The surface we are looking at belongs to an archaeal protein containing an AbiEi antitoxin C-terminal domain. The binder covers one face of a helix and a neighbouring loop, where arginines and a lysine surround a tyrosine, a valine and a few polar side chains.

Here is the target: MKIKEWIKFFKQHNNKKIFSFSDLLQLTTYNRQTLYVELNRLTKQGIINRITREWYENPFNPPTKEEIAMILRYPCYLSMEYALSKHGILSQTVYTLTLVTTKTPYTYKTRNTTYEYHQIKKEFFWGYNKKDDILIAEPEKALIDLIHIRYRSKNREEKLFSLTRDLYIEELNHEKLYKYAKKINKRIGKLVEMITHSPLSKT

And here is the starting minibinder, 80 residues long: DPDERAYADAEQAGRNVVEEGTAETIETLKAILDPFIEDGEVPELEAHIEKTEDPKVREALKVVFEEHKAEMAAEEAAQQ

Backbone model:
Amino acid sequence: MKIKEWIKFFKQHNNKKIFSFSDLLQLTTYNRQTLYVELNRLTKQGIINRITREWYENPFNPPTKEEIAMILRYPCYLSMEYALSKHGILSQTVYTLTLVTTKTPYTYKTRNTTYEYHQIKKEFFWGYNKKDDILIAEPEKALIDLIHIRYRSKNREEKLFSLTRDLYIEELNHEKLYKYAKKINKRIGKLVEMITHSPLSKT
Amino acid sequence: DPDERAYADAEQAGRNVVEEGTAETIETLKAILDPFIEDGEVPELEAHIEKTEDPKVREALKVVFEEHKAEMAAEEAAQQ
């Protein structure tokens, strides 16, 4: 297919933001061997963007990085540092998309974006909302996931307290925060009590 | 790993290189290998190449893979 014909193809499918290799195989008349050559050529020429080995953006209706995050390692939701920053609870901007998943952990490093998927047990896979097909943890659950995944061990407590200087913990619902922590385990509940009574959480 | 089809396609392209040996078959194999190199999955791909049972196909995969890595590195250097 010539470049002009590929442009017409992507415009005709402008309702679809992301194509898998299999999607393109079904929507074209190419066999797999030829499709690999075509997609590599289009990517090298900058006509399309390859997200990962399997996924390609529609140049005429590109996905957001949050939309990409929803497909790379499903089931998942945005959580931890990214969700805390998105909710205005973490004072710094977070460029890495942090997610939790019930699948094995993995990190996708694309050209402009890093997607970190952290494994959590199915019984702890809750406390998120859906908006525009994006799954994101509630502010309280994002903090619980962060503590559970990065700060559970005793040798991490001082780093957790240092992190609380960058958190607007007073803006969280503390009753909800304790309730969620107890659903995980007693250790997380104790850590939440310590950080909500810490004098370092303000400023 | 959801990419078993891509590994199977690479192996089949390697068989085509052994059987035909044309520039077209080599270009096809390079096009399959290119995303693995770009995504930084070189050790994973090397591990799959080593699992290839047919030694002629395994060698063809290794040779073309190393050649394409060198080509991509040269292309990257030219973009300074």

Every structure and binding effect you will meet is computed rather than measured, so any of them may be mistaken.

From the binder's first helix, Asp9 reaches the target's Arg32 and Tyr36. Its second helix lays Thr28, Ala31 and Ile32 across the target's Gln33, Tyr36 and Val37. Then a largely acidic stretch of the binder, Asp34 to Glu41, meets the target's Lys44, Arg50 and Arg53. We compare each candidate with the current lead, which to begin with is this design.

Our first candidate is Y7A/A13T/E41K, and by the model it is far less likely to bind. The binder's Tyr7 has no lasting contact and Ala13 only grazes the target, but Glu41 forms a salt bridge with target Arg53. A lysine there would replace attraction with repulsion. That is an inference, since the mutant cannot be placed reliably.

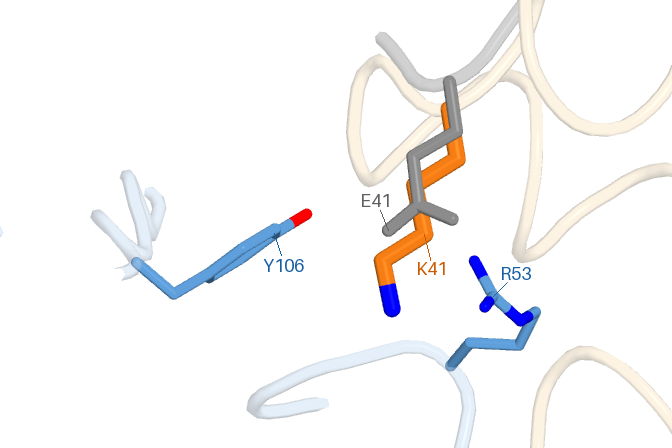
E41K, overlaid on the earlier pose, beside target Arg53 and Tyr106, with the old side chain gray, the new one orange and target residues blue. Throughout, dashed lines are the polar contacts of just the one model drawn; only those that persist from model to model count as bonds in the text.

Next comes R5H/D9S/E75M, predicted to weaken binding greatly. In the lead, Arg5 lies against the like-charged target Arg32 and Glu75 skims target Lys44, while Asp9 pairs with Arg32 and hydrogen-bonds to Tyr36. No trustworthy pose emerges, but losing the charge of Asp9 is a reasonable suspect.

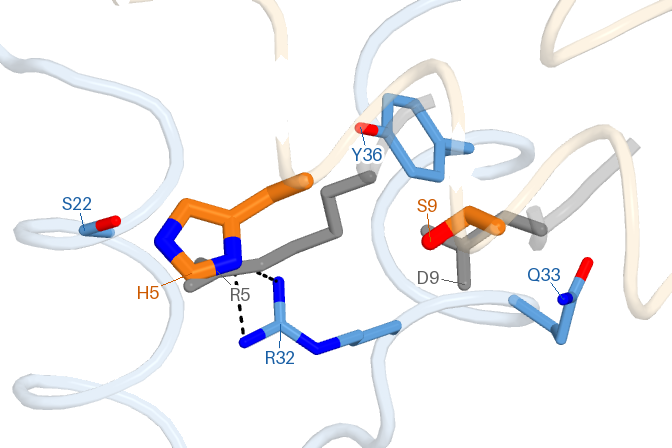
D9S and R5H, with target Ser22, Arg32, Gln33 and Tyr36.

With E27R/A31L/E38K, we expect sharply reduced affinity. The binder's Ala31 nestles against target Tyr36 and Val37, where leucine may not fit. Its Glu38 pairs with target Arg50, and Glu27 brushes Val37, so reversing both charges could also repel this basic surface. We get no dependable pose and cannot separate the two explanations.

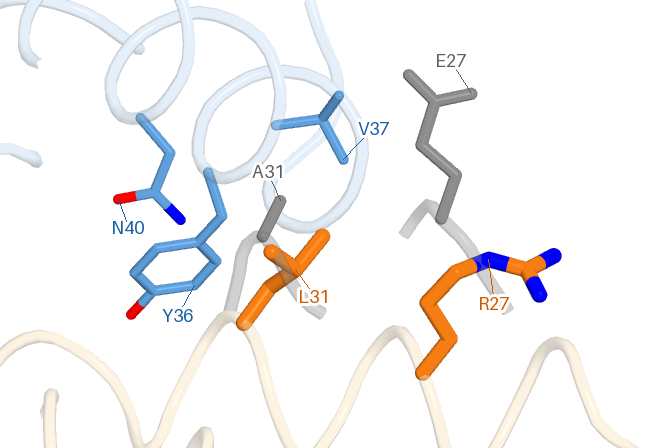
A31L and E27R, with target Tyr36, Val37 and Asn40.

Now take E4A/E67Q, which is predicted to strengthen binding. Neither position holds on to the target, before or after. Elsewhere, binder Glu38 gains a salt bridge to target Arg111, and Asp39 trades its packing against Thr52 for a salt bridge to Arg53. Any benefit seems indirect, and the contacts do not tell us how it arises. This becomes the current lead.

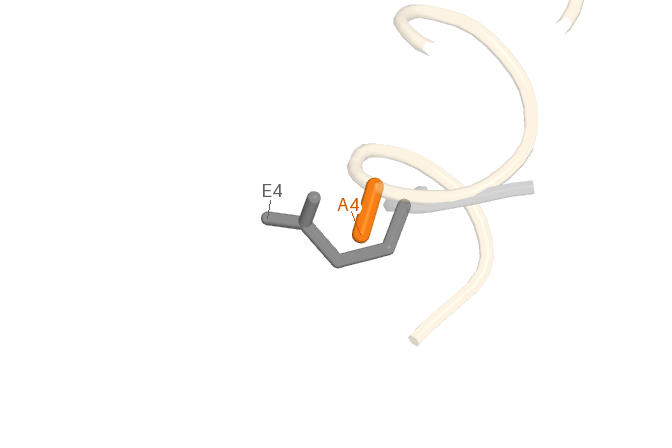
E4A, with no target residue near enough to draw.

The candidate D9G/A31M is much less likely to bind, by the model, and its placement is uncertain. Glycine removes the side chain that ties position 9 to target Arg32 and Tyr36, and may loosen the helix. Methionine puts a long chain where alanine fits against target Tyr36, Val37 and Asn40. Either mutation could be responsible.

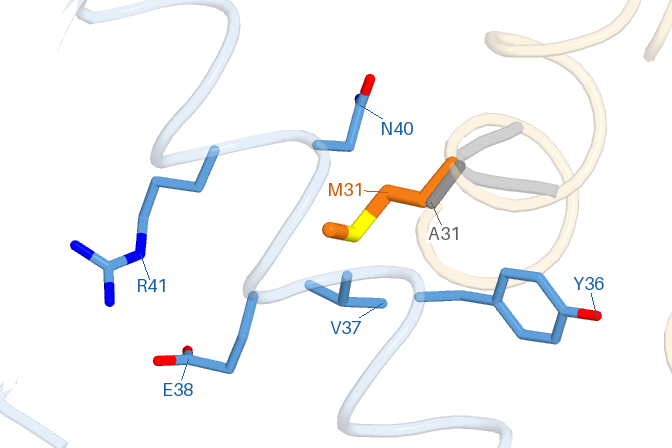
A31M, overlaid on the earlier pose, with the target's Tyr36, Val37, Glu38, Asn40 and Arg41.

What about R5E/D34E? Predicted binding is essentially unchanged. Binder position 5 gives up a salt bridge to target Glu54, but now attracts Arg32 where it used to repel it. At position 34, glutamate keeps the bridge to target Lys44 and hydrogen-bonds to Asn40, yet loses Arg50. The link from binder Glu38 to Arg111 also goes. Gains and losses may cancel, and we keep the current lead.

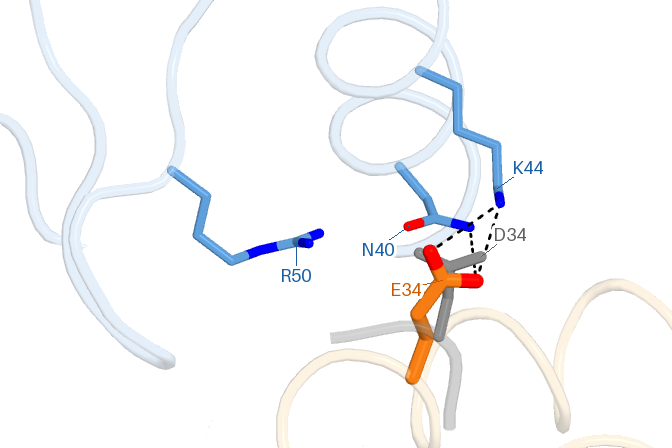
D34E, with target Asn40, Lys44 and Arg50.

For I32E/F36V, the prediction is much weaker binding. The binder's Ile32 rests on target Tyr36, and its Phe36 lies against target Arg53. Glutamate would bring a charge into a hydrophobic contact, and valine might fall short of the arginine, though there is no reliable pose to check.

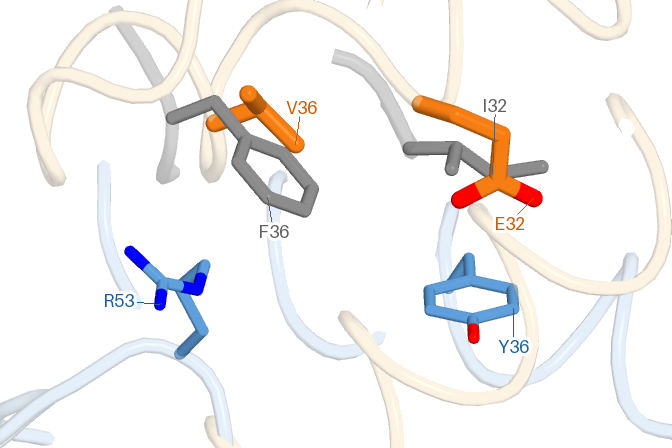
I32E and F36V, overlaid on the earlier pose, with target Tyr36 and Arg53.

We turn to D9F/T28Q/E75Y, expected to reduce affinity severely. Aromatic rings cannot replace the salt bridges from Asp9 to target Arg32 and from Glu75 to target Lys44. Glutamine may also disturb the fit of Thr28 against target Gln33. The complex is left poorly defined, and the lost acids are a plausible reason.

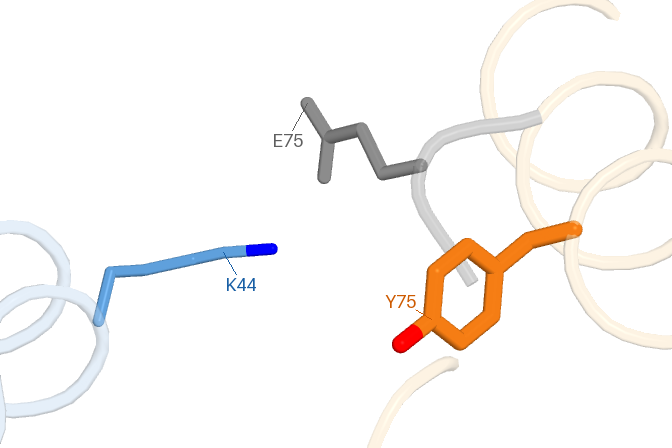
E75Y, overlaid on the earlier pose, beside target Lys44.

Then there is N16H/I32F/M72W, which the model finds far less likely to bind, with no convincing placement. The binder's Asn16 and Met72 make only glancing contact, so suspicion falls on Ile32. Phenylalanine is hydrophobic too, which suggests that shape may matter beside target Tyr36.

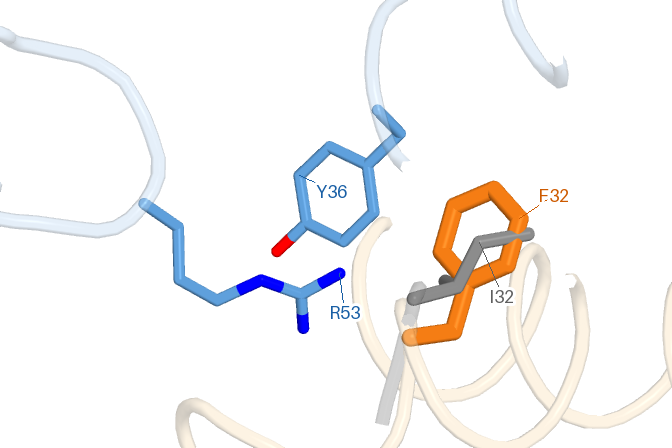
I32F, with target Tyr36 and Arg53.

The combination R5E/D34E/E50D leaves expected affinity about where it is. Binder position 50 has no stable contact in either form. Again Glu5 pairs with target Arg32, Glu34 keeps Lys44 but loses Arg50, and the Arg111 bridge disappears. A new backbone hydrogen bond between binder Asp9 and target Gln33 brings no evident advantage, and the lead stands.

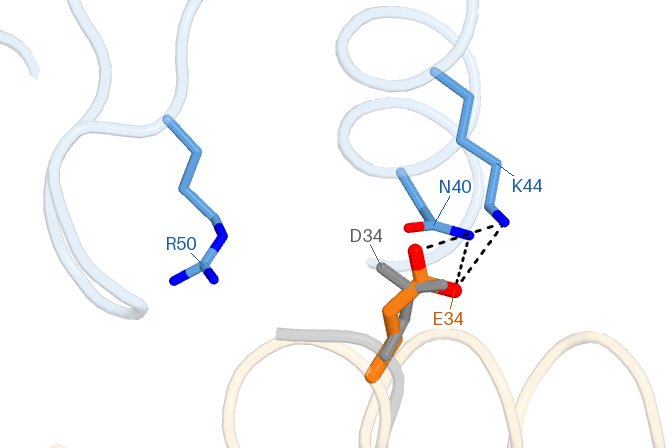
D34E in this candidate, with target Asn40, Lys44 and Arg50.

Consider E38Q/F65L. By the model, it is more likely to bind. Yet binder Glu38 surrenders its salt bridges to target Arg50 and Arg111, leaving a glutamine that merely brushes Lys44 and Arg50. Binder Asp34 loses Arg50 as well, and position 65 has no persistent contact either way. The contacts do not explain this gain, though they do suggest that the charge at 38 is dispensable. Both mutations join the current lead.

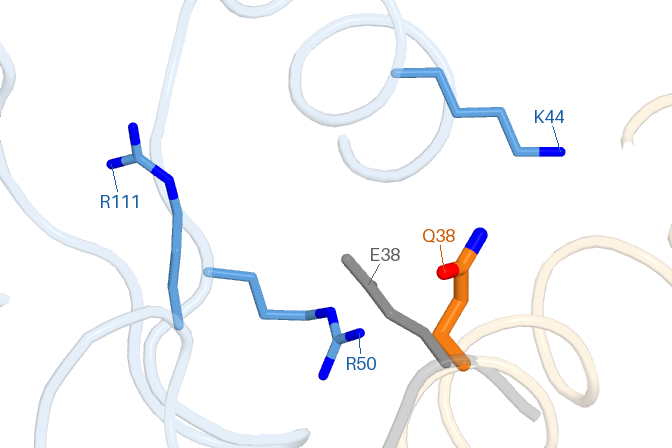
E38Q, with target Lys44, Arg50 and Arg111.

On that background, D9E/I32W/D39F is predicted to weaken binding. Glu9 preserves the salt bridge to target Arg32 and the hydrogen bond to Tyr36, but no longer packs against the ring, while Trp32 still does. Phe39 spreads along the target loop from Arg50 to Arg53, at the price of aspartate's salt bridges to those arginines. Although binder Asp34 regains Arg50, the larger side chains apparently fit less well overall.

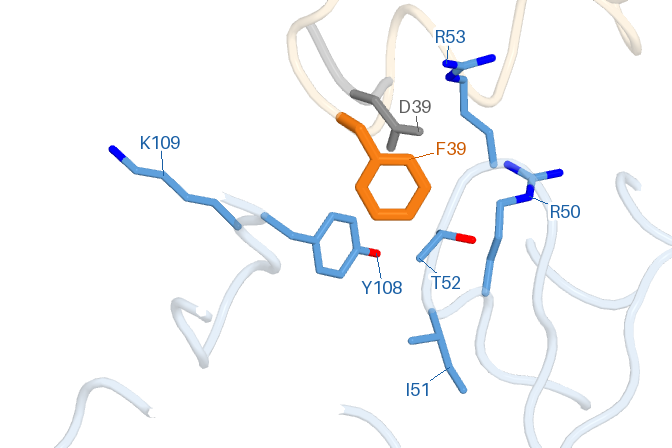
D39F, with target Arg50, Ile51, Thr52, Arg53, Tyr108 and Lys109.

Our next candidate, E27W/D39G/E41Y, brings a large drop in expected affinity. The binder's Glu27 is peripheral, but Asp39 pairs with target Arg50 and Arg53, and Glu41 pairs with Arg53 and hydrogen-bonds to Tyr106. Stripping both acids from beside this basic loop may be why no credible pose remains.

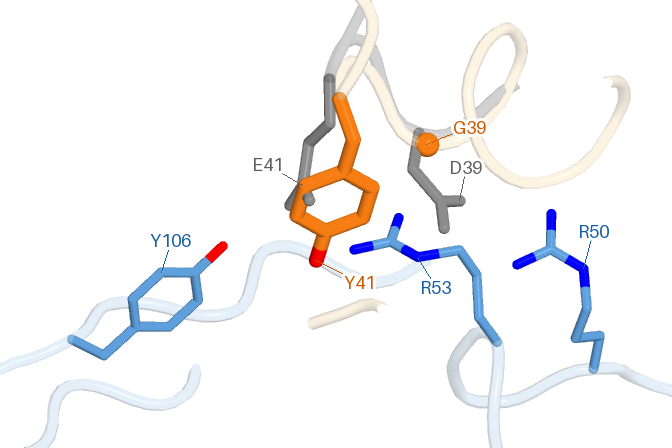
E41Y and D39G, overlaid on the earlier pose, with target Arg50, Arg53 and Tyr106.

Now P2I/R5E/F36M, which is expected to enhance affinity. Glu5 turns a repulsion with target Arg32 into a salt bridge. Met36 takes over phenylalanine's place against target Arg53, which Ile2 just grazes. The binder also shifts: Asp1 makes a backbone hydrogen bond to Arg53, Thr28 reaches Val37, and Asp34 recovers Arg50, while Asp3 and Asp39 lose their salt bridges. It is tempting to credit R5E, but it gives no net gain alongside D34E and never appears alone. We carry all three mutations forward.

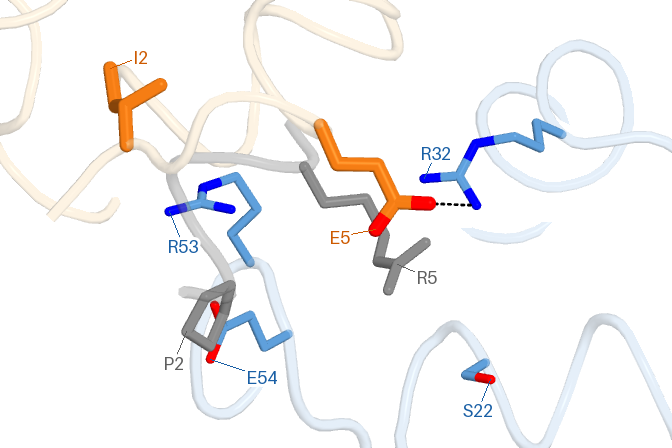
R5E and P2I, with target Ser22, Arg32, Arg53 and Glu54.

With A31L/D39P, binding becomes far less likely in the model, and the pose is unresolved. Leucine may again crowd target Tyr36, Val37 and Asn40. Proline could distort the binder's helix, and it removes the aspartate that leans on target Thr52 and hydrogen-bonds to the backbone of Arg53.

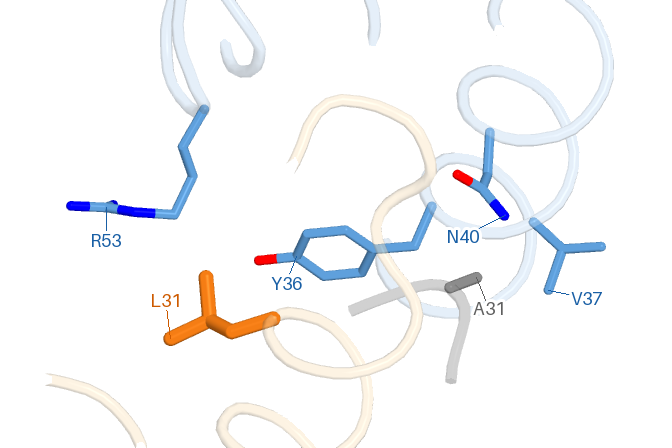
A31L, overlaid on the earlier pose, with target Tyr36, Val37, Asn40 and Arg53.

The pair D3Q/P35Y is expected to reduce affinity. Binder position 3 hardly meets target Arg53 in either form. Pro35 sits against target Arg50 and Arg53, whereas tyrosine reaches Phe21, Tyr36 and Arg50, adding a backbone hydrogen bond to the last. Meanwhile its neighbour Asp34 loses its hold on target Asn40, Lys44 and Arg50. The big ring seems to gain contacts at that neighbour's expense.

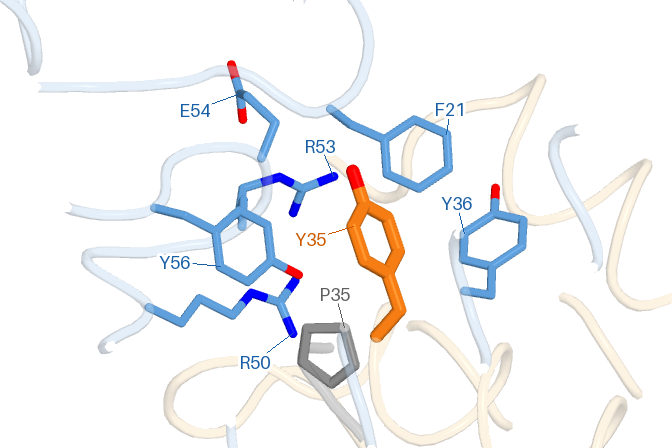
P35Y, with target Phe21, Tyr36, Arg50, Arg53, Glu54 and Tyr56.

So the best design overall carries P2I/E4A/R5E/F36M/E38Q/F65L/E67Q. By the model it is far more likely to bind than the starting design, and its interface is predicted with confidence.

Here is its sequence: DIDAEAYADAEQAGRNVVEEGTAETIETLKAILDPMIQDGEVPELEAHIEKTEDPKVREALKVVLEQHKAEMAAEEAAQQ

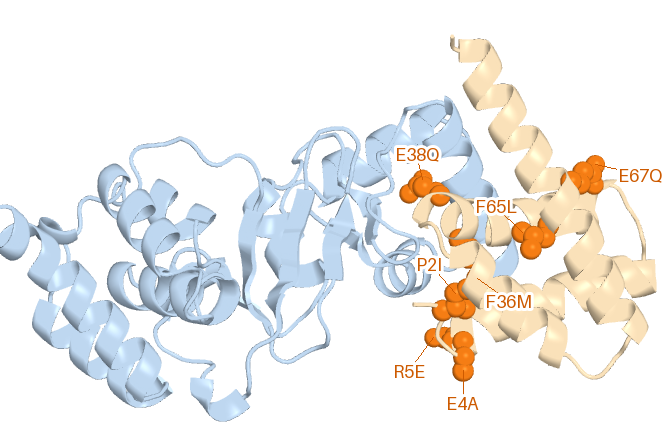
The whole final complex, with the target pale blue, the binder pale orange and the side chains that differ from the start as orange spheres.

What, then, does this target want from a binder? The predictions favor a compact hydrophobic centre with well-placed acids around it. In the centre, keep a small alanine at 31 and an isoleucine at 32 against the target's Tyr36, with Thr28 against its Gln33 and Val37. Around that, offer Glu5 and Asp9 to target Arg32, Asp34 to Lys44 and Arg50, and Glu75 to Lys44. Surround target Arg53 with Pro35 and Met36 for packing, Asp39 for its backbone and Glu41 for its charge. At binder position 38, a neutral glutamine hydrogen-bonded to Arg50 is enough.

The predictions disfavor candidates with bulk at 31 or 35, a charge or an aromatic ring at 32, lysine at 38 or 41, or no acid at 9 or 39. Those mutations always arrive with others, so take each as a pattern worth testing, and judge a new contact together with whatever it displaces.